# Reshaping a minibinder for CheD, step by step

The starting design was an 80-residue, three-helix minibinder against the chemoreceptor glutamine deamidase CheD from Thermodesulfobacteriota. The structures and binding effects described here, however plausible, were computed rather than measured.

Target sequence: MIVEKGQFQITNSKGEILETEALGSCVALVARDREAGIYGLWIFVLPAERILTKRVPGTTSMFFASEGIDEFLNSLEEAGVSRERLEFFVAGGARFLEAPTIFDLGGVNTSMIRKLLRDRNLSLKGERCGLPFPCRVKINPKGDEIIFKISGEEEEKW

Starting binder: MSTALKEFKKLFKEARKQLKKIEKKPKVDVDELRFLIFVLNYEIDEIYSKHIFTEEEEKEIVKEMKEFAKKYEEVMKKLQ

The two are predicted to dock like this:
């Protein structure tokens, strides 16, 4: 199942493979409760809705890190995760080399999700952000695999 | 020139046009400038995520970004 921008999905050890399309400046937040065998994948696009004077057409609260994080966490808990066992991983937030700072949406998104997790006493177990290439994330719950891929070439398991 | 690079250049042409409209208003609106920047970043991401640019194409993209940022900074200075 492809998880789209501004959406999340939750799966389990008997469930579907979750994967992203290519991530540019967007960030994928992965959550894993290894004991329960429950996985979440959420892709957000912007750090917060309140920065904008008008909503981008076709967006929901899940497009924004600060507006969407609690819904993602609540849905994981409803599926049976233990907050104490949750492991978090982030990927994406790509950036152009030598680009001006006003074009650093990837860095702003990455900084925001770090803050949101820290404020909730949740910590990242893994981070792969800020690369000058699009990347993808794939979760295979049957094999307990979280796979990070750069442009279809390099794979890294978490 | 790739189709993706042409789309990128077209995007910046339109963004420069919007920046000029904001600058010409009797009072420059910071919120309009912030909105322009966030929308532009979103649209850049839509193109970037669907294409792998060559090193030469990336240099052209960064050149477009630097030229826009320079003009953007000039407009921002008028608020001071």
């Amino acid at each position: 199942m492809i998880v789209e921008k501004g959406q999340f999905q939750i799966t389990n050890s008997k469930g579907e493979i979750l994967e992203t399309e290519a991530l540019g400046s967007c960030v994928a937040l992965v959550a894993r409760d290894r004991e329960a065998g429950i996985y979440g994948l959420w892709i957000f696009v912007l750090p917060a809705e309140r920065i904008l004077t008008k909503r981008v057409p076709g967006t929901t609260s899940m497009f924004f890190a600060s507006e969407g994080i609690d819904e993602f966490l609540n849905s994981l808990e409803e599926a049976g995760v233990s907050r104490e066992r949750l492991e978090f991983f982030v990927a994406g937030g790509a950036r152009f080399l030598e680009a001006p700072t006003i074009f650093d949406l990837g860095g702003v998104n990455t900084s925001m999700i770090r803050k949101l997790l820290r404020d909730r006493n949740l910590s990242l177990k893994g981070e792969r952000c800020g690369l000058p290439f699009p990347c993808r994330v794939k979760i295979n719950p049957k094999g307990d695999e979280i796979i990070f891929k750069i442009s279809g070439e390099e794979e890294e398991k978490w | 020139m790739s189709t993706a690079l042409k789309e990128f250049k077209k995007l910046f042409k339109e963004a420069r046009k919007q920046l000029k409209k904001i600058e010409k208003k009797p009072k420059v609106d910071v919120d309009e400038l912030r909105f322009l920047i966030f929308v532009l970043n979103y649209e850049i991401d839509e193109i970037y995520s669907k294409h792998i640019f060559t090193e030469e194409e990336e240099k052209e993209i960064v050149k477009e970004m630097k030229e826009f940022a320079k003009k953007y900074e000039e407009v921002m200075k008028k608020l001071q």

Helices 2 and 3 formed most of the binding face. Binder residues Phe12, Leu40, Ile44, Met65 and Phe68 gathered around Phe103, on a target loop that also presented Phe96, Pro100 and Ile102. Along helix 2, the binder's Phe38 rested against target Leu46, Ile51 and Leu52, its Asp45 made polar contacts with target Lys5 and Ser25, and its Tyr48 reached the target loop running from Pro132 to Pro134.

Each step applied one or two substitutions to the parent, meaning the best design up to that point.

## Step 1: D31S and A69V

The pair D31S and A69V sent predicted affinity sharply down. In the parent, Asp31 on helix 2 lay against target Thr53, while Ala69 on helix 3 sat against target Pro100 and Ile102. The variant could not be placed reliably on CheD, so its contacts were unknown. A branched valine may have been too large for the alanine's space, but either substitution could have been responsible, and both were dropped.

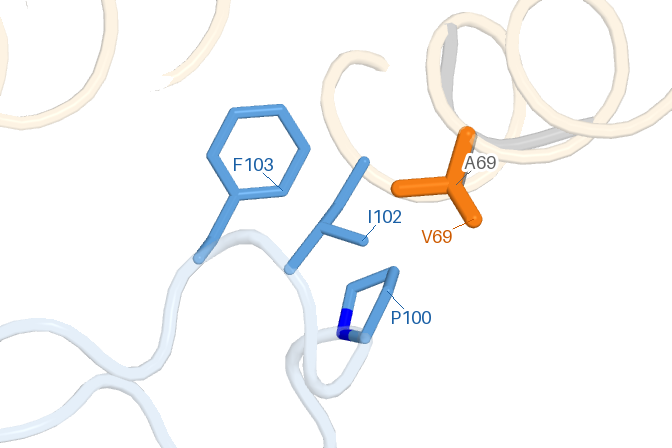
A69V overlaid on the parent's pose near target Pro100, Ile102 and Phe103, with the old side chain in gray, the new in orange and target residues in blue. Dashes in these pictures mark polar contacts in a single prediction; the text goes by what most predictions agree on, which may be fewer bonds.

## Step 2: I44W and M65W

The binder with I44W and M65W was predicted to underperform the parent by a wide margin. Ile44 on helix 2 had touched target Phe96 and Phe103, whereas Trp44 reached only Phe96. On helix 3, Trp65 kept the methionine's partners and added target Leu97 and Ala99. Elsewhere, the losses included the hydrogen bond from binder Asn41 to the backbone of target Ile102. Two bulky rings probably disturbed the fit of this loop, and neither was kept.

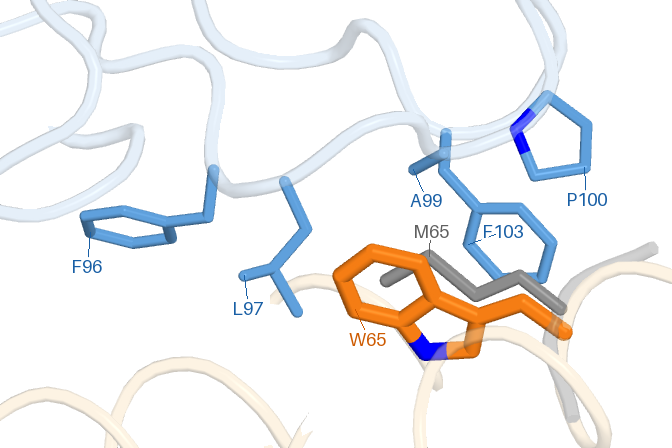
M65W beside target Phe96, Leu97, Ala99, Pro100 and Phe103.

## Step 3: Y48H

In the Y48H variant, modelled binding was stronger than in the parent. Tyr48, late in helix 2, had hydrogen-bonded to the backbone of target Pro132 and Phe133. Histidine kept the Pro132 bond and the contacts with target Ala94 and Phe96, gave up Gly24, Phe133 and Pro134, and picked up Arg95.

The binder's adjoining loop also joined in, with its Ile52 meeting target Phe133 and its Phe53 meeting target Phe96. The smaller ring may have let that loop settle closer while still satisfying the target backbone. Although a few helix 2 contacts were lost, Y48H became the new parent.

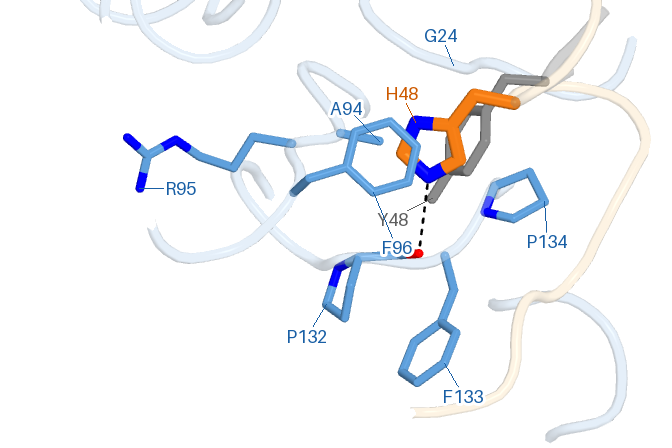
Y48H among target Gly24, Ala94, Arg95, Phe96 and Pro132 to Pro134.

## Step 4: E32D

With E32D introduced, computed affinity for the target held steady. Neither glutamate nor aspartate at this helix 2 position made a lasting contact with CheD, so shortening the side chain while keeping its charge presumably changed little. The parent kept Glu32.

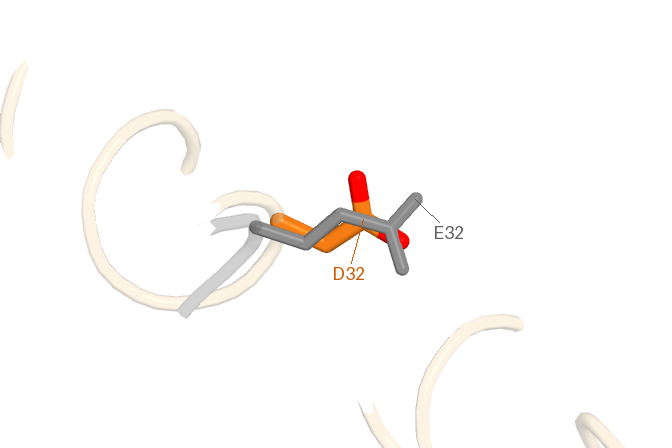
E32D, with no target residue near enough to be drawn.

## Step 5: M65K

As far as predicted binding went, M65K was highly detrimental. Lysine still lay along target Pro100 and Phe103 but lacked the methionine's contact with Phe96, and binder His48 lost its hydrogen bond to target Pro132. Lysine is long and flexible like methionine, but its charged tip is costly to bury, which likely made it a poor match for this greasy patch. Met65 stayed.

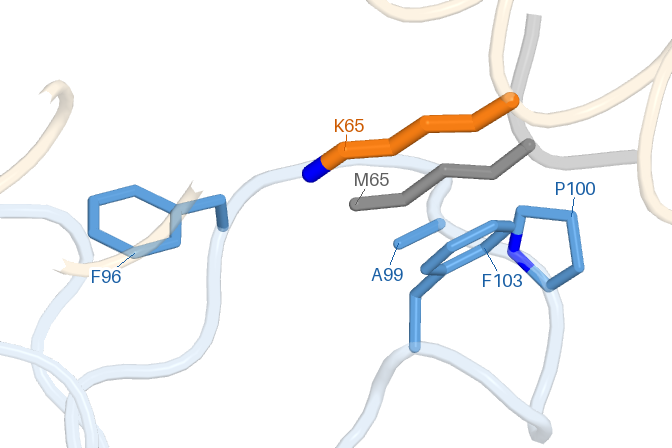
M65K facing target Phe96, Ala99, Pro100 and Phe103.

## Step 6: D31N

Calculations indicated that D31N was neutral toward complex formation. Asparagine leaned on target Thr53 just as the similarly shaped aspartate had, suggesting that this contact did not need a negative charge. The substitution was not carried forward.

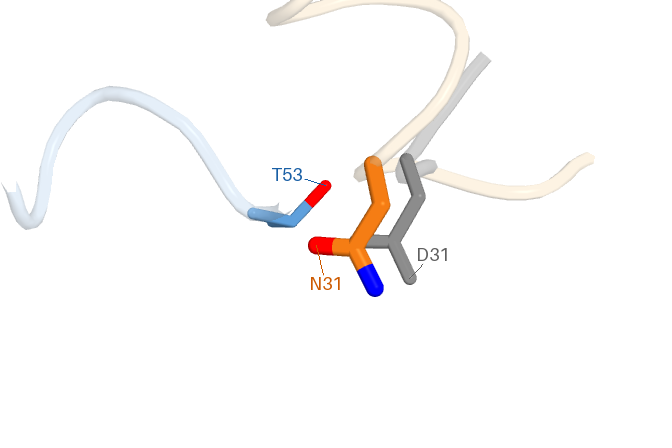
D31N next to target Thr53.

## Step 7: E58K

For E58K, the affinity prediction pointed down. In the parent, Glu58 on helix 3 rested against target Phe96, whereas lysine only grazed target Pro132 and Phe133. Binder His48 also lost its contact with target Arg95 and its hydrogen bond to Pro132. The charge reversal may have unsettled the histidine's surroundings, and Glu58 was retained.

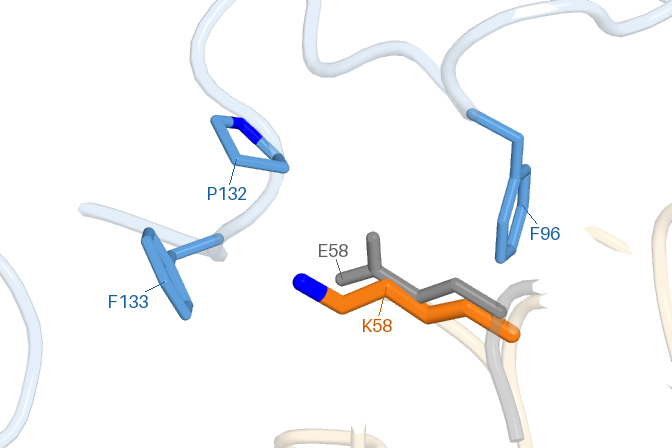
E58K with target Phe96, Pro132 and Phe133.

## Step 8: S49T

The binder with S49T matched the parent in predicted binding. Ser49 on helix 2 had only skimmed the target, and threonine, with its extra methyl group, made firmer contact with target Ala22. Binder Asp31 gained a hydrogen bond to target Thr53, but binder Asp45 lost its salt bridge to target Lys5, and His48 parted from target Arg95. The gains and losses may have cancelled, and the parent was unchanged.

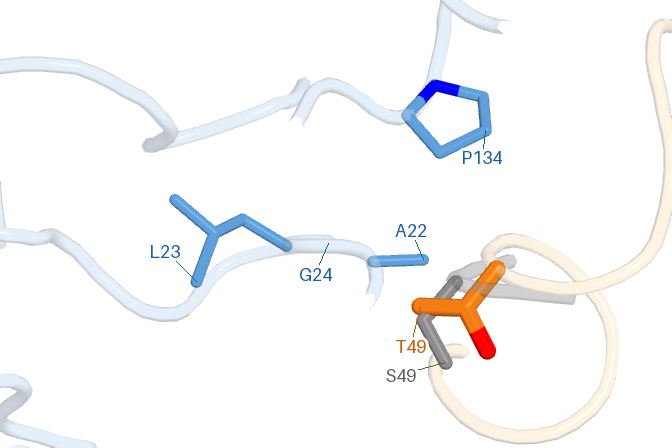
S49T near target Ala22, Leu23, Gly24 and Pro134.

## Step 9: Y72E

In the Y72E variant, binding was computed to be about as strong as in the parent. Glutamate preserved the contact that this helix 3 tyrosine had made with target Ile102. Its carbon stem may have sufficed, with the charge left in water, so an aromatic ring seemed optional here. Tyr72 remained in the parent.

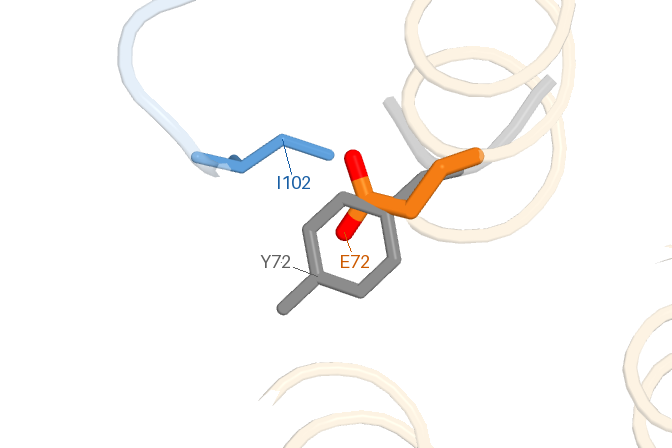
Y72E alongside target Ile102.

## Step 10: D45K

With D45K introduced, predicted affinity fell steeply. Asp45 had formed a salt bridge with target Lys5 and hydrogen bonds to both the side chain and backbone of target Ser25. Lysine made none of these, instead lying against target Cys26 and Val45 and bringing its positive charge near Lys5. Lost hydrogen bonds combined with repulsion were the likely cause, and the variant was discarded.

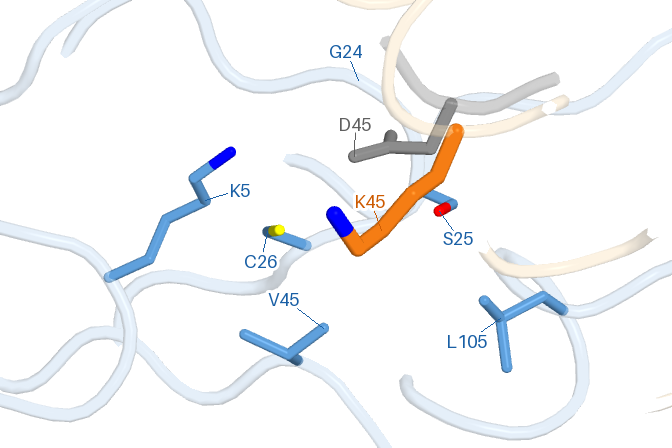
D45K among target Lys5, Gly24, Ser25, Cys26, Val45 and Leu105.

## Step 11: S49M

For modelled binding, S49M was detrimental. Methionine settled against target Gly24, where serine had made only glancing contacts with target Ala22 to Gly24 and Pro134. The contacts alone did not explain the decline, though the tolerance for threonine hinted at a size limit. Ser49 was kept.

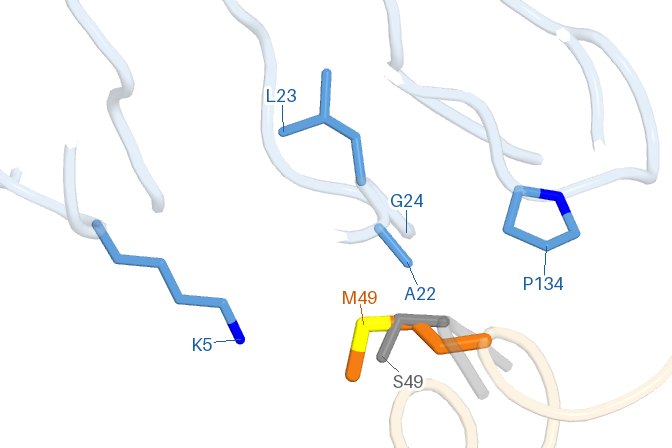
S49M near target Lys5, Ala22, Leu23, Gly24 and Pro134.

## Step 12: D45L and I52Y

Calculations indicated that D45L and I52Y together disfavored complex formation. Leu45 touched target Lys5, Ser25 and Cys26, but its hydrocarbon side chain could supply neither the salt bridge nor the hydrogen bonds. In the binder's loop, Tyr52 kept the contact with target Phe133 and traded Ser151 for Pro134. Leaving Ser25 without its polar partner would fit with step 10, although the tyrosine could also have contributed. Neither substitution was adopted.

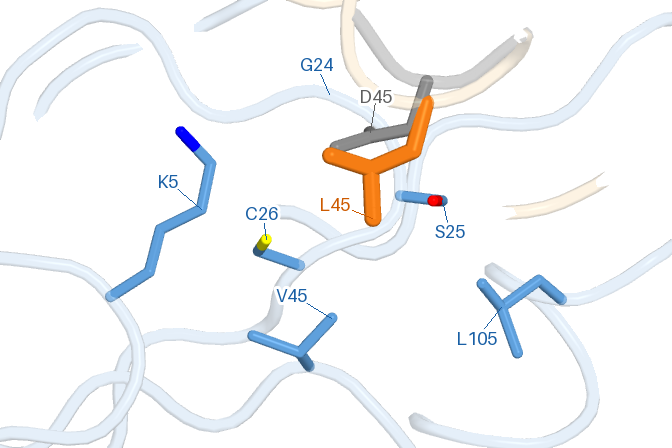
D45L with target Lys5, Ser25, Cys26 and their neighbours.

## Step 13: H51L

H51L registered a drop in predicted affinity. His51, in the loop between helices 2 and 3, had just brushed target Pro134, and leucine found no consistent partner. Binder Ile52 lost target Ser151 and binder Val62 lost target Glu98, while other contacts appeared, including those of binder Phe8 and Ile44 with target Phe96. This mixed picture offered no clear cause. His51 stayed.

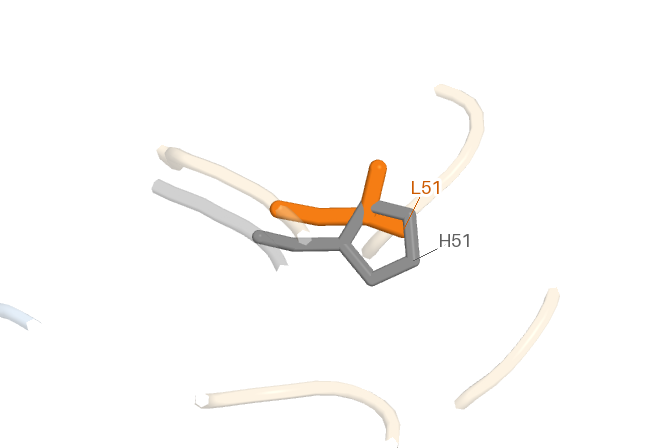
H51L, with no target residue within drawing range.

## Step 14: F68K

The binder with F68K was predicted to fall far short of the parent. Phe68 on helix 3 had been part of the hydrophobic cluster around target Phe103, and with lysine there, no dependable binding arrangement emerged. Replacing an aromatic ring with a charge plausibly disrupted that cluster or the binder's own packing. The substitution was rejected.

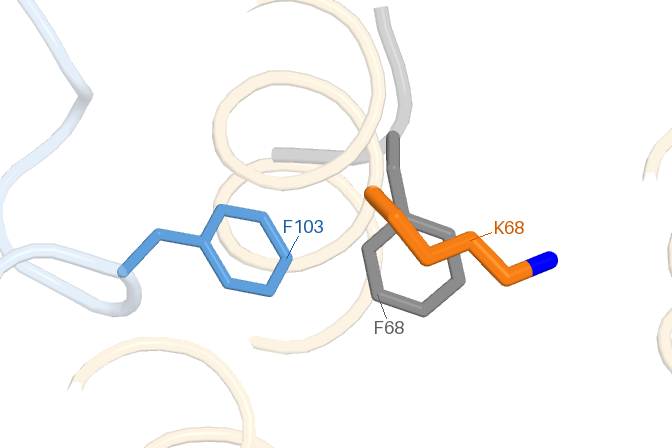
F68K overlaid on the parent's pose, beside target Phe103.

## Step 15: I61W

In the I61W variant, modelled binding was much weaker than in the parent. Both isoleucine and tryptophan at this helix 3 position contacted target Phe96. However, binder Phe53 lost its hold on that ring and His48 lost target Arg95, even as binder Ile44, Ser49 and Glu58 gained contacts. The large indole may have crowded the space around Phe96, so touching the same partner did not guarantee the same fit. Ile61 was retained.

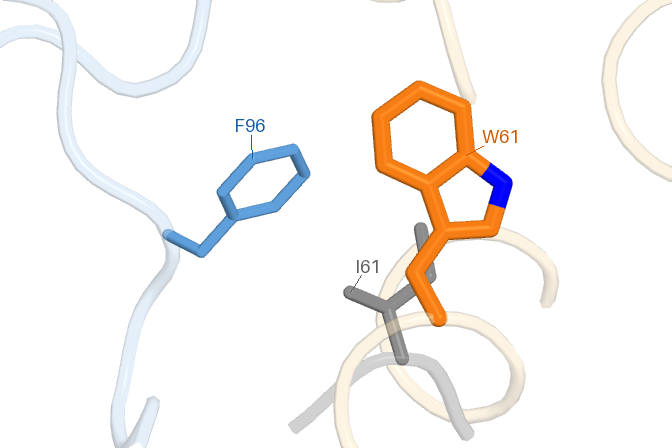
I61W against target Phe96.

## Step 16: I37L and D45S

With I37L and D45S introduced on helix 2, predicted affinity rose. Leu37 kept the isoleucine's contact with target Ile102 and also reached Phe103. Ser45 preserved both hydrogen bonds to target Ser25 while giving up the salt bridge to Lys5.

Elsewhere, binder Phe8 met target Phe96, binder Phe38 met target Phe63, and binder Asp31 hydrogen-bonded to target Thr53, while binder Lys66 lost its salt bridge to target Glu98. Fuller enclosure of Phe103 and a small, uncharged partner for Ser25 were both plausible benefits, but neither substitution was tested alone. Both were kept.

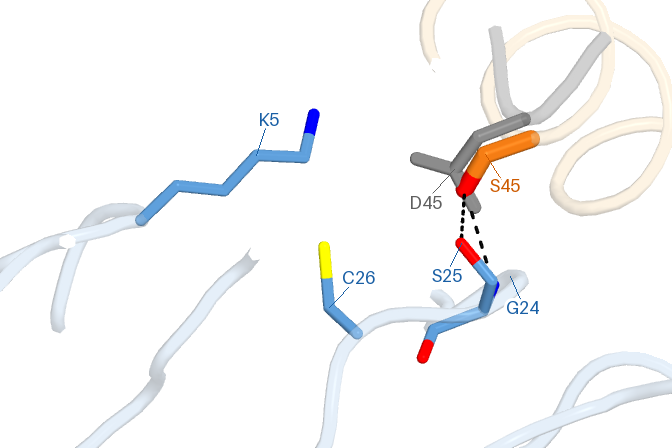
D45S with target Lys5, Gly24, Ser25 and Cys26.

## The final design

The best design came from step 16 and carried I37L, D45S and Y48H. It was predicted to bind far better than the starting design, with a confidently modelled interface.

Final binder: MSTALKEFKKLFKEARKQLKKIEKKPKVDVDELRFLLFVLNYEISEIHSKHIFTEEEEKEIVKEMKEFAKKYEEVMKKLQ

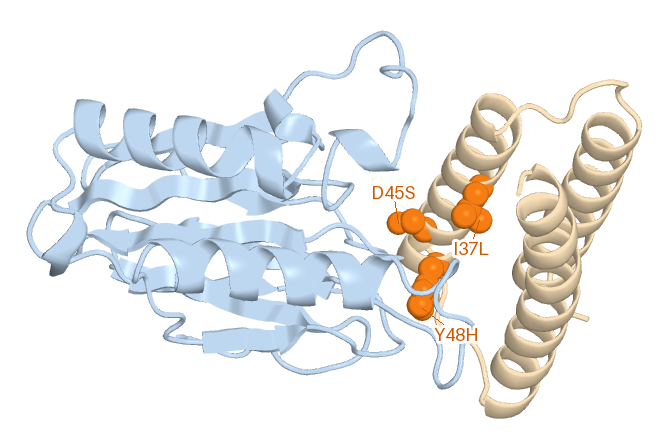
The final complex, with CheD in pale blue, the binder in pale orange and the side chains of I37L, D45S and Y48H as orange spheres.

## What CheD wanted from a binder

The predictions favored a close hydrophobic fit around the target loop from Phe96 to Phe103. Binder Phe12, Leu37, Leu40, Ile44, Met65 and Phe68 surrounded target Phe103, while binder Phe8, Phe53, Ile61 and Met65 met target Phe96. The binder's Asn41 hydrogen-bonded to that loop's backbone and its Phe38 covered a second hydrophobic patch, though neither was varied.

At the polar sites, the predictions favored compact hydrogen-bonding side chains: histidine over tyrosine at binder position 48, facing the backbone of target Pro132, and serine or aspartate at 45, facing target Ser25. The Ser25 bonds appeared to matter more than the salt bridge to target Lys5, which still had binder Glu46 as a partner. Serine or threonine suited position 49, and E32D, D31N and Y72E made little difference.

The predictions argued against lysine at binder positions 45, 58, 65 and 68, tryptophan at 61, methionine at 49 and leucine at 51. They also disfavored D31S with A69V, I44W with M65W, and D45L with I52Y, each judged only as a pair. Around the target's two loop phenylalanines, the computed preference was for nonpolar side chains that filled the space without crowding it.